# Mutating a nanobody against a UPF0260 protein

The starting design was a 122-residue nanobody (VHH) modelled against ENM98_02175, a UPF0260 protein from Pseudomonadota.

Target sequence: MTDQSDKSPFWEVKRLSEMSPTEWESLCDGCAKCCLQKLEDLDGAVYYTDLACHLLDADCCQCTDYQNRQQRVPSCVMLTPEDVDRFDWLPPTCSYRRIAEGRGLPAWHPLITGDATSTRSSGFSVQGRALVLAQPLDSSTDVDWEAHLVDWPLEESA

Starting nanobody: QVQLQESGGGSVQAGGSLTLSCAASGYTFSNYAMGWFRQAPGKENEGVAAISPSGRRTTYADSVKGRFTISRDNAKDTVYLRMNSLKPEDTAIYYCASKLFLIDYDGREIYWGQGTQVTVSS

Structure prediction before any mutation:
Amino acid sequence: MTDQSDKSPFWEVKRLSEMSPTEWESLCDGCAKCCLQKLEDLDGAVYYTDLACHLLDADCCQCTDYQNRQQRVPSCVMLTPEDVDRFDWLPPTCSYRRIAEGRGLPAWHPLITGDATSTRSSGFSVQGRALVLAQPLDSSTDVDWEAHLVDWPLEESA
Amino acid sequence: QVQLQESGGGSVQAGGSLTLSCAASGYTFSNYAMGWFRQAPGKENEGVAAISPSGRRTTYADSVKGRFTISRDNAKDTVYLRMNSLKPEDTAIYYCASKLFLIDYDGREIYWGQGTQVTVSS
Repeated sequence: MTDQSDKSPFWEVKRLSEMSPTEWESLCDGCAKCCLQKLEDLDGAVYYTDLACHLLDADCCQCTDYQNRQQRVPSCVMLTPEDVDRFDWLPPTCSYRRIAEGRGLPAWHPLITGDATSTRSSGFSVQGRALVLAQPLDSSTDVDWEAHLVDWPLEESA
Repeated sequence: QVQLQESGGGSVQAGGSLTLSCAASGYTFSNYAMGWFRQAPGKENEGVAAISPSGRRTTYADSVKGRFTISRDNAKDTVYLRMNSLKPEDTAIYYCASKLFLIDYDGREIYWGQGTQVTVSS
């Protein structure tokens, strides 16, 4: 006889480098916070804006062209298990950061709830809070970035 | 292509004042955080002051707080460090630094000027 506590989910027993591509992709909670433009000060402090990549569908929190995202947005973040240094700027709620830090998945994660919408319905996504850009930005774009600073992507709670 | 050129260094008596300037070229200055660092002989490089792209956010090392003021003029692509009440301990080579405020996967590079000497004699 077994119960649910005896099952060892892959994210509790595997290192990130040991995960299959399917397991790796399933860790994403669908929050889409990584599609927000990030800022970094000279001292390395990271800030988030509410400005989102032009490819983001902010209602369902999905990339509208996931397969071609690097070609269309060269600055798009492509995390691999070997890119541990990039984890220091991920939101604290991001599954990849949580697993790398030994914190497991939160109760609202779709792998825990069985509900693909639970990140959004629990208030942990960008839904209703992101301003989707009309076109890509680069270092020459004249935007008042500091007017768009927000704290909620870096918060542990909803 | 990115160029930072410091000026305004020199020798001054303790208690005196100097203003450093850093002229920037080769990029969109208003998207960059700017700062001043210094290195005294035999010491490690230390951050002195930093200013956000808009100028609305400034930070200072504790050792210079209240004596130094960082500012920027985005119309002239220039950042300034006004140094008052100078002490012999402020003697160092002062470096202008610039960093793209946007964080992209390869956008974490800091650009440096060549430095300007400040000497404070007692």

Numbering runs sequentially along each chain rather than following an antibody scheme. The nanobody's CDR3 lay along a target strand, with F101 and I103 making backbone hydrogen bonds to the target's E40 and K38. CDR2 met the target's acidic D144 and E146, while CDR1 reached the loop around the target's S139.

Every structure and outcome here was predicted by computer, and none was measured. Each candidate was made by mutating the running best nanobody and was then compared with it.

## F101Y, D104S and R108H

In CDR3, F101 packed against the target's L39, E40, D41 and E146, D104 grazed its S75, and R108 formed salt bridges with its E40 and D88. Mutating all three left the prediction about level, and the starting design stayed. Y101 added a hydrogen bond to the target's D41 and S104 rested on its S75, but H108 lost both salt bridges. Gains and losses may have cancelled.

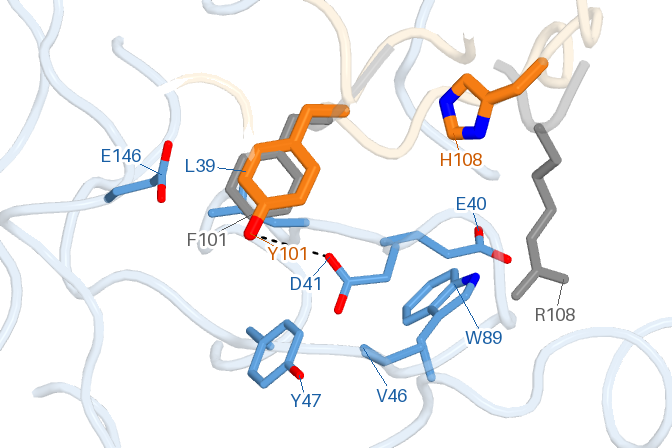
F101Y and R108H near the target's L39, E40, D41 and E146, with old side chains gray, new ones orange and target residues blue. In every panel, a dashed line is a polar contact in that particular model; the description keeps to bonds found in a majority of the models.

## I103M

Nanobody I103 lay against the target's K38, L39, E40 and V46. Methionine scored above it, and this candidate became the running best. M103 kept those contacts and the backbone bond while also reaching the target's W89. A longer, flexible nonpolar chain probably filled the site better.

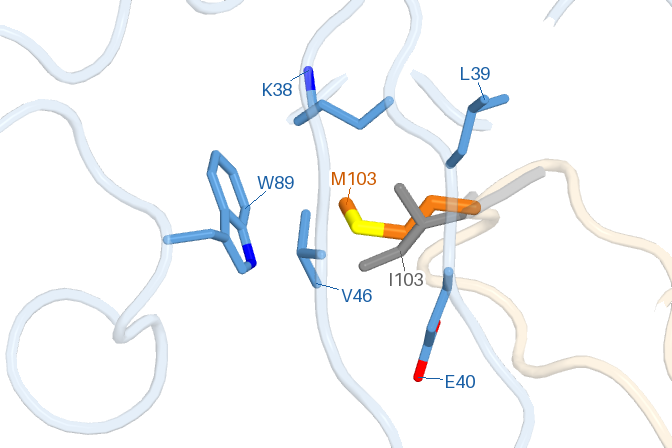
I103M with the target's K38, L39, E40, V46 and W89.

## N31R

N31, in CDR1, hydrogen-bonded to the backbone of the target's S139 and T141 and leaned on its W145. Arginine made little predicted difference and was not kept. R31 found no stable partner, suggesting that the asparagine's contacts were dispensable.

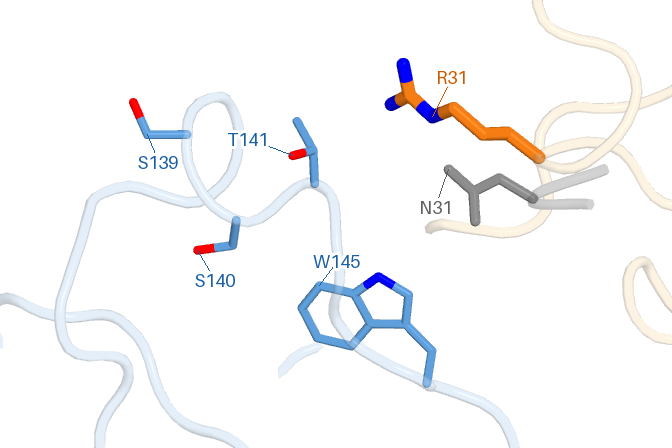
N31R beside the target's S139, T141 and W145.

## D106Y

D106, in CDR3, only brushed the target's P74. The predicted effect of tyrosine was positive, so it joined M103 in the running best. Y106 had no consistent target contact, but nanobody K99 gained a hydrogen bond to the target's D41 backbone, and Y105 gained one to its D83. The benefit may have been indirect, through the loop's shape or the removal of negative charge near an acidic surface.

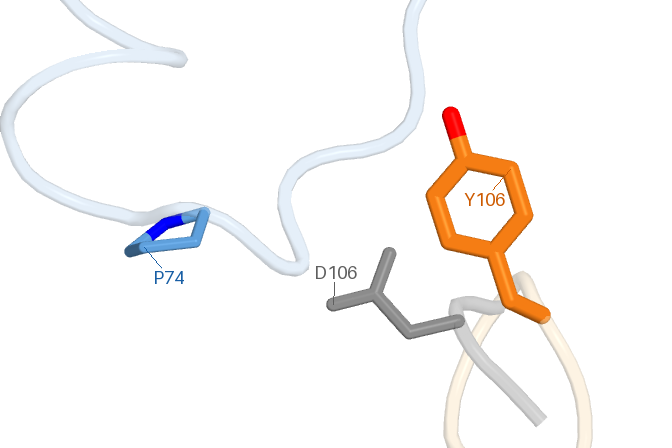
D106Y near the target's P74.

## G35S

G35, at the end of CDR1, made slight contact with the target's L42. The serine candidate scored far below the running best. S35 packed against that leucine, but nanobody L100 lost the target's W145 and Y105 lost its bond to the target's D83. Even a small side chain may have crowded the base of CDR3.

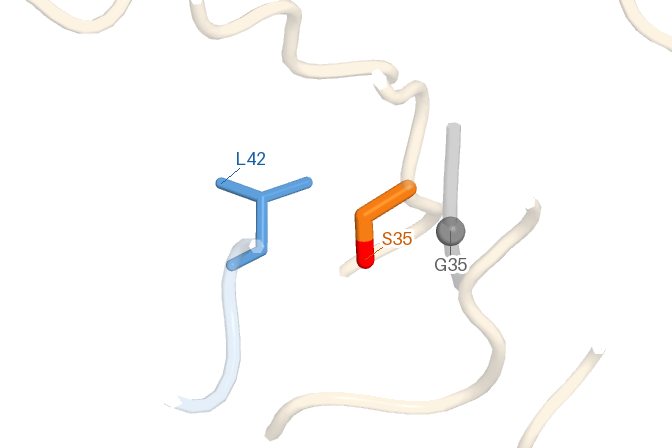
G35S next to the target's L42.

## L102T

L102, in CDR3, nestled among the target's Q37, L137, D138 and W145. Threonine had a strongly negative predicted effect. T102 retained only Q37 and W145 as partners, and its neighbours L100 and F101 both lost the tryptophan. A shorter, more polar side chain probably underfilled the site.

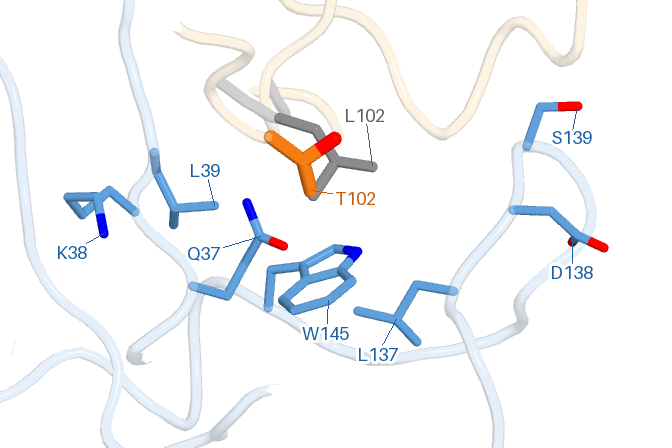
L102T among the target's Q37, L137, D138 and W145.

## S54N, R57P and Y105L

In CDR2, S54 hydrogen-bonded to the target's E146 and R57 to its Y47. In CDR3, Y105 packed against the target's V77 and F87 and bonded to its D83. The triple mutant fell far below the running best. The prediction could not place it with confidence, leaving no reliable contacts to read and no single mutation to blame.

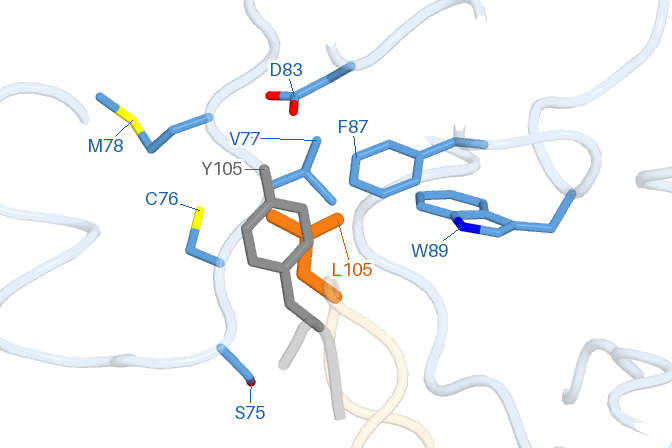
Y105L with the target's V77, D83, F87 and W89.

## F101L

Nanobody F101 spanned the target's L39, E40, D41, W145 and E146. With leucine there, the predicted effect was sharply negative. L101 kept the backbone bond but packed only against the target's L39. An aromatic ring seemed necessary to bridge the strand and the helix carrying the target's W145.

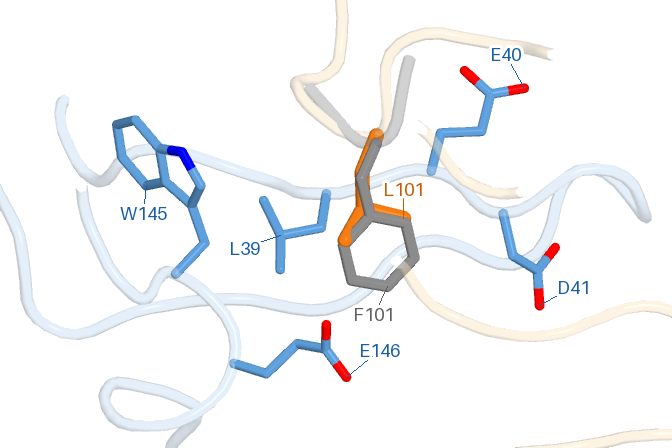
F101L with the target's L39, E40, D41, W145 and E146.

## R56D

R56, in CDR2, formed a salt bridge with the target's D144. Reversing its charge put the candidate far below the running best. D56 had no lasting partner, the nanobody shifted, and both S52 and S54 lost hydrogen bonds to the target's E146. Repulsion from this acidic patch was the likely cause.

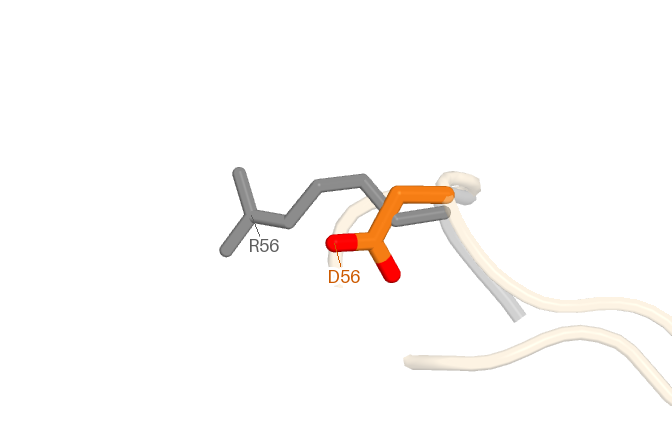
R56D, with the old nanobody laid onto the new pose and no target residue close enough to draw.

## M34I, R57K and L102W

Nanobody M34 grazed the target's L42, R57 lay against its Y47, and L102 sat between its L137 and W145. Together, the three mutations had a large negative predicted effect. Yet K57 gained a salt bridge to the target's D41 and W102 added its S139, while I34 still made little contact. Nanobody K99 and L100 did lose contacts, perhaps displaced by the bulky tryptophan, but the cause was not isolated.

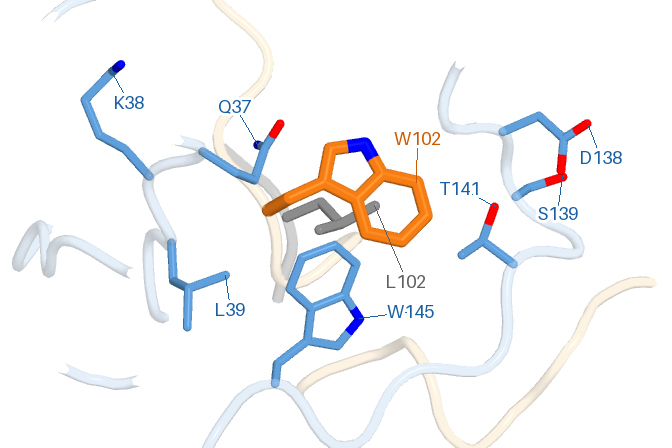
L102W among the target's Q37, D138, S139 and W145.

## L100H

L100, in CDR3, rested on the target's S139 and W145. Histidine scored below leucine. H100 held neither contact, and nanobody N31 came away from the same region. The more polar ring was probably a poorer partner for the tryptophan.

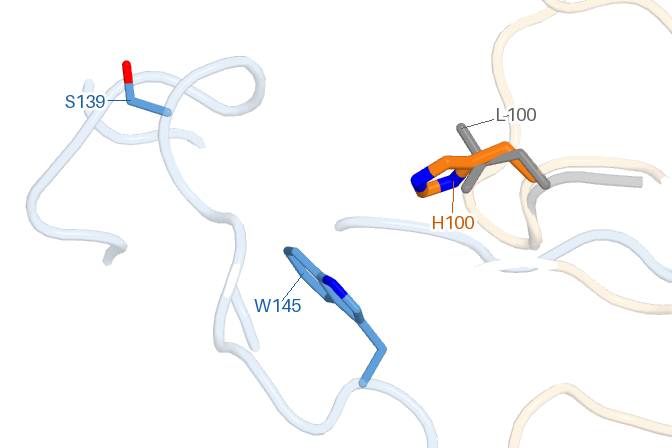
L100H beside the target's S139 and W145.

## S54Y

Nanobody S54 bonded to the target's E146 through both backbone and side chain. The tyrosine candidate roughly tied with the running best and was set aside. Y54 kept the backbone bond and packed against the target's D144, which may have offset the lost side-chain bond.

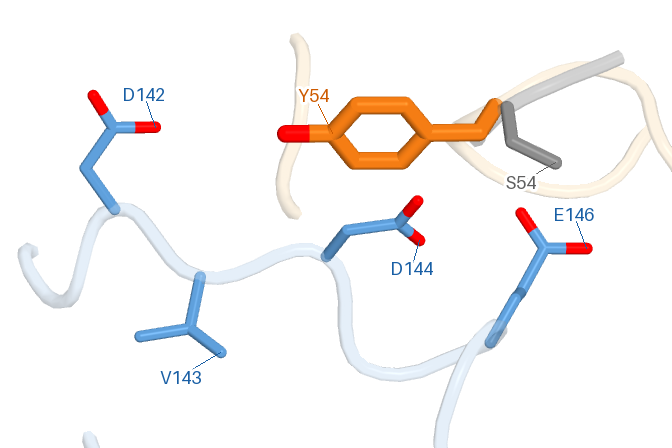
S54Y near the target's D144 and E146.

## L102I

Isoleucine replaced nanobody L102, which contacted the target's Q37, L137, D138 and W145. The predicted effect was neutral, so leucine stayed. I102 kept all those partners except D138. Set beside the threonine result, this suggested that nonpolar bulk of about leucine's size mattered more than its branching.

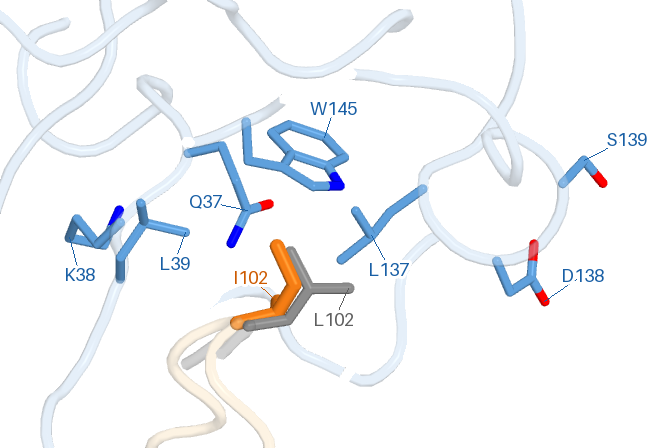
L102I among the target's Q37, L137, D138 and W145.

## G35F

Nanobody G35, at the fringe of the target's L42, became phenylalanine. This candidate landed far below the running best. The ring made hardly any target contact, and nanobody K99 lost its packing against the target's E40. Since serine had also fared badly, the position probably had little room for any side chain.

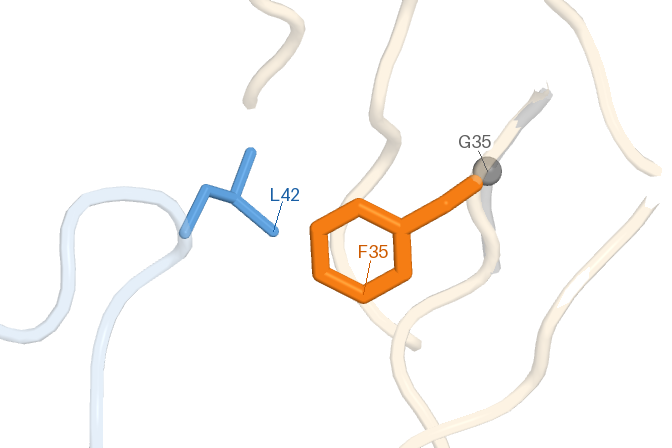
G35F near the target's L42, with the old nanobody laid onto the new pose.

## N31Y

Tyrosine replaced nanobody N31, which touched the target's S139, T141 and W145. The candidate scored about the same as the running best and was not carried forward. Y31 merely skimmed the target's T141, again suggesting a tolerant position.

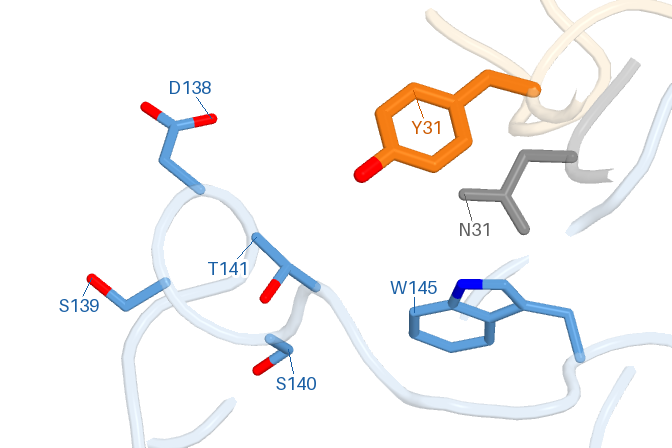
N31Y beside the target's S139, T141 and W145.

## A33V, R57S and F101Y

A33, in CDR1, lightly touched the target's D41 and L42. Nanobody R57 bonded to the target's Y47, and F101 bridged its strand and helix. The combined predicted effect was positive, and all three mutations entered the running best.

V33 packed against the target's D41 and L42, Y101 preserved the phenylalanine's contacts, and S57 let go of the target. Nanobody F37, in the framework, also met the target's L42. Snugger packing around that leucine was a plausible reason, though none of the three was tried alone.

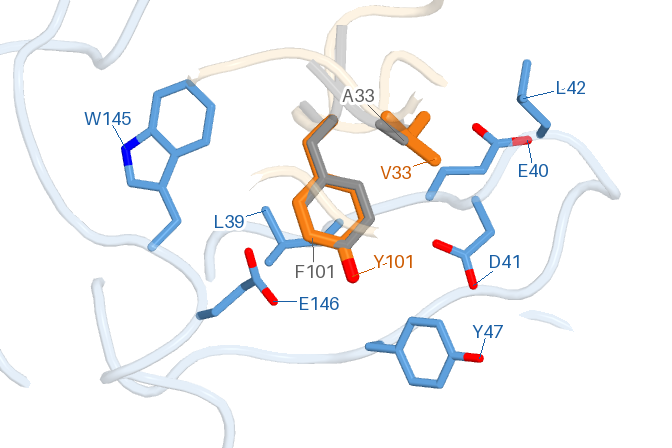
F101Y and A33V with the target's L39, E40, D41, L42, W145 and E146.

## D104Y

Nanobody D104 had only glancing contact with the target's E40 and S75. Tyrosine brought a negative predicted effect. Y104 packed against the target's P74, S75 and L137, while nanobody N31 lost its contacts. That loss was a weak explanation, because replacing N31 had cost little.

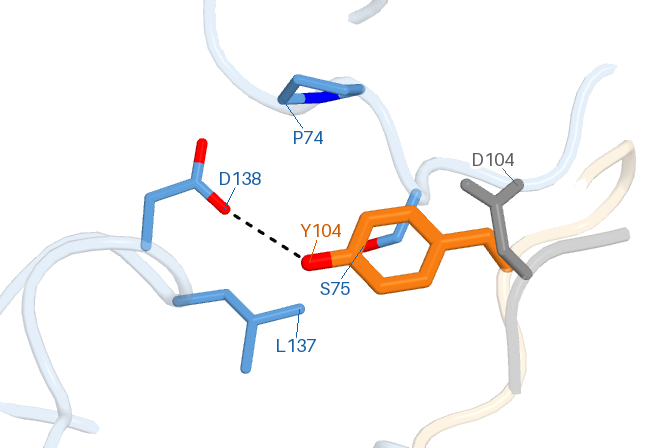
D104Y with the target's P74, S75 and L137.

## D104T

Threonine took the place of the same D104, at the edge of the target's E40 and S75. It scored far below the running best. T104 had no persistent target contact, and nanobody N31 again lost its partners, but the contacts did not account for so large a drop. Aspartate may have helped shape CDR3, although serine had been tolerated here alongside other mutations.

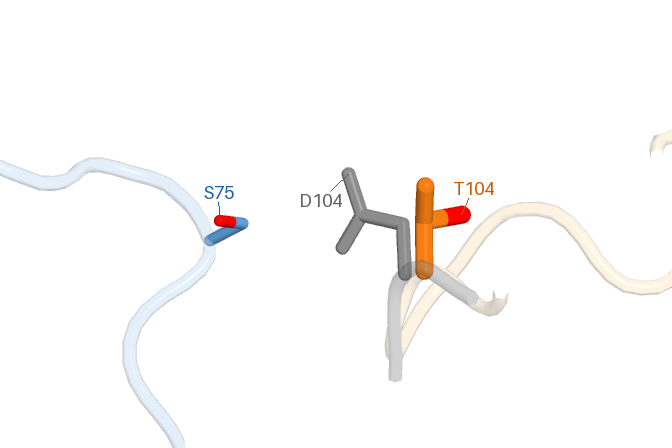
D104T near the target's S75.

## The best design

The best design carried A33V, R57S, F101Y, I103M and D106Y. It scored far above the start, and its interface was predicted with confidence. By then, nanobody Y106 packed against the target's V77 and hydrogen-bonded to its Q70 and M78 backbone.

Final nanobody: QVQLQESGGGSVQAGGSLTLSCAASGYTFSNYVMGWFRQAPGKENEGVAAISPSGRSTTYADSVKGRFTISRDNAKDTVYLRMNSLKPEDTAIYYCASKLYLMDYYGREIYWGQGTQVTVSS

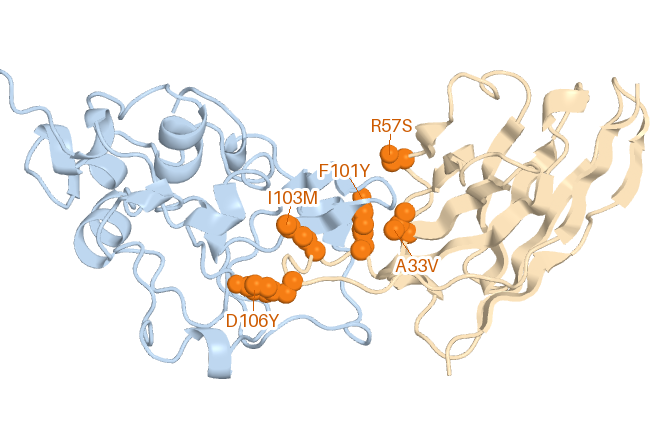
The final complex, with the target pale blue, the nanobody pale orange and side chains that differ from the start as orange spheres.

## What this target wants

The predictions favored a CDR3 paired with the target's K38–E40 strand, with nanobody positions 100 to 103 carrying the core of the interface. They preferred leucine at 100 against the target's W145, an aromatic ring at 101, leucine or isoleucine at 102, and methionine at 103 to reach the target's W89.

Around that core, they favored a positive charge at nanobody position 56, facing the target's D144, and tyrosine over aspartate at 106. The best design also used K99 to pair with the target's E40, Y105 to meet its D83 and V33 to cover its L42, though their separate contributions were untested. Nanobody positions 31 and 54 had room for variation.

The predictions argued against adding a side chain at nanobody G35, putting an acid at 56 or histidine at 100, shrinking 101 or 102, and replacing D104 with tyrosine or threonine. New contacts at a mutated position did not guarantee a better prediction, so the rest of the interface deserved checking each time.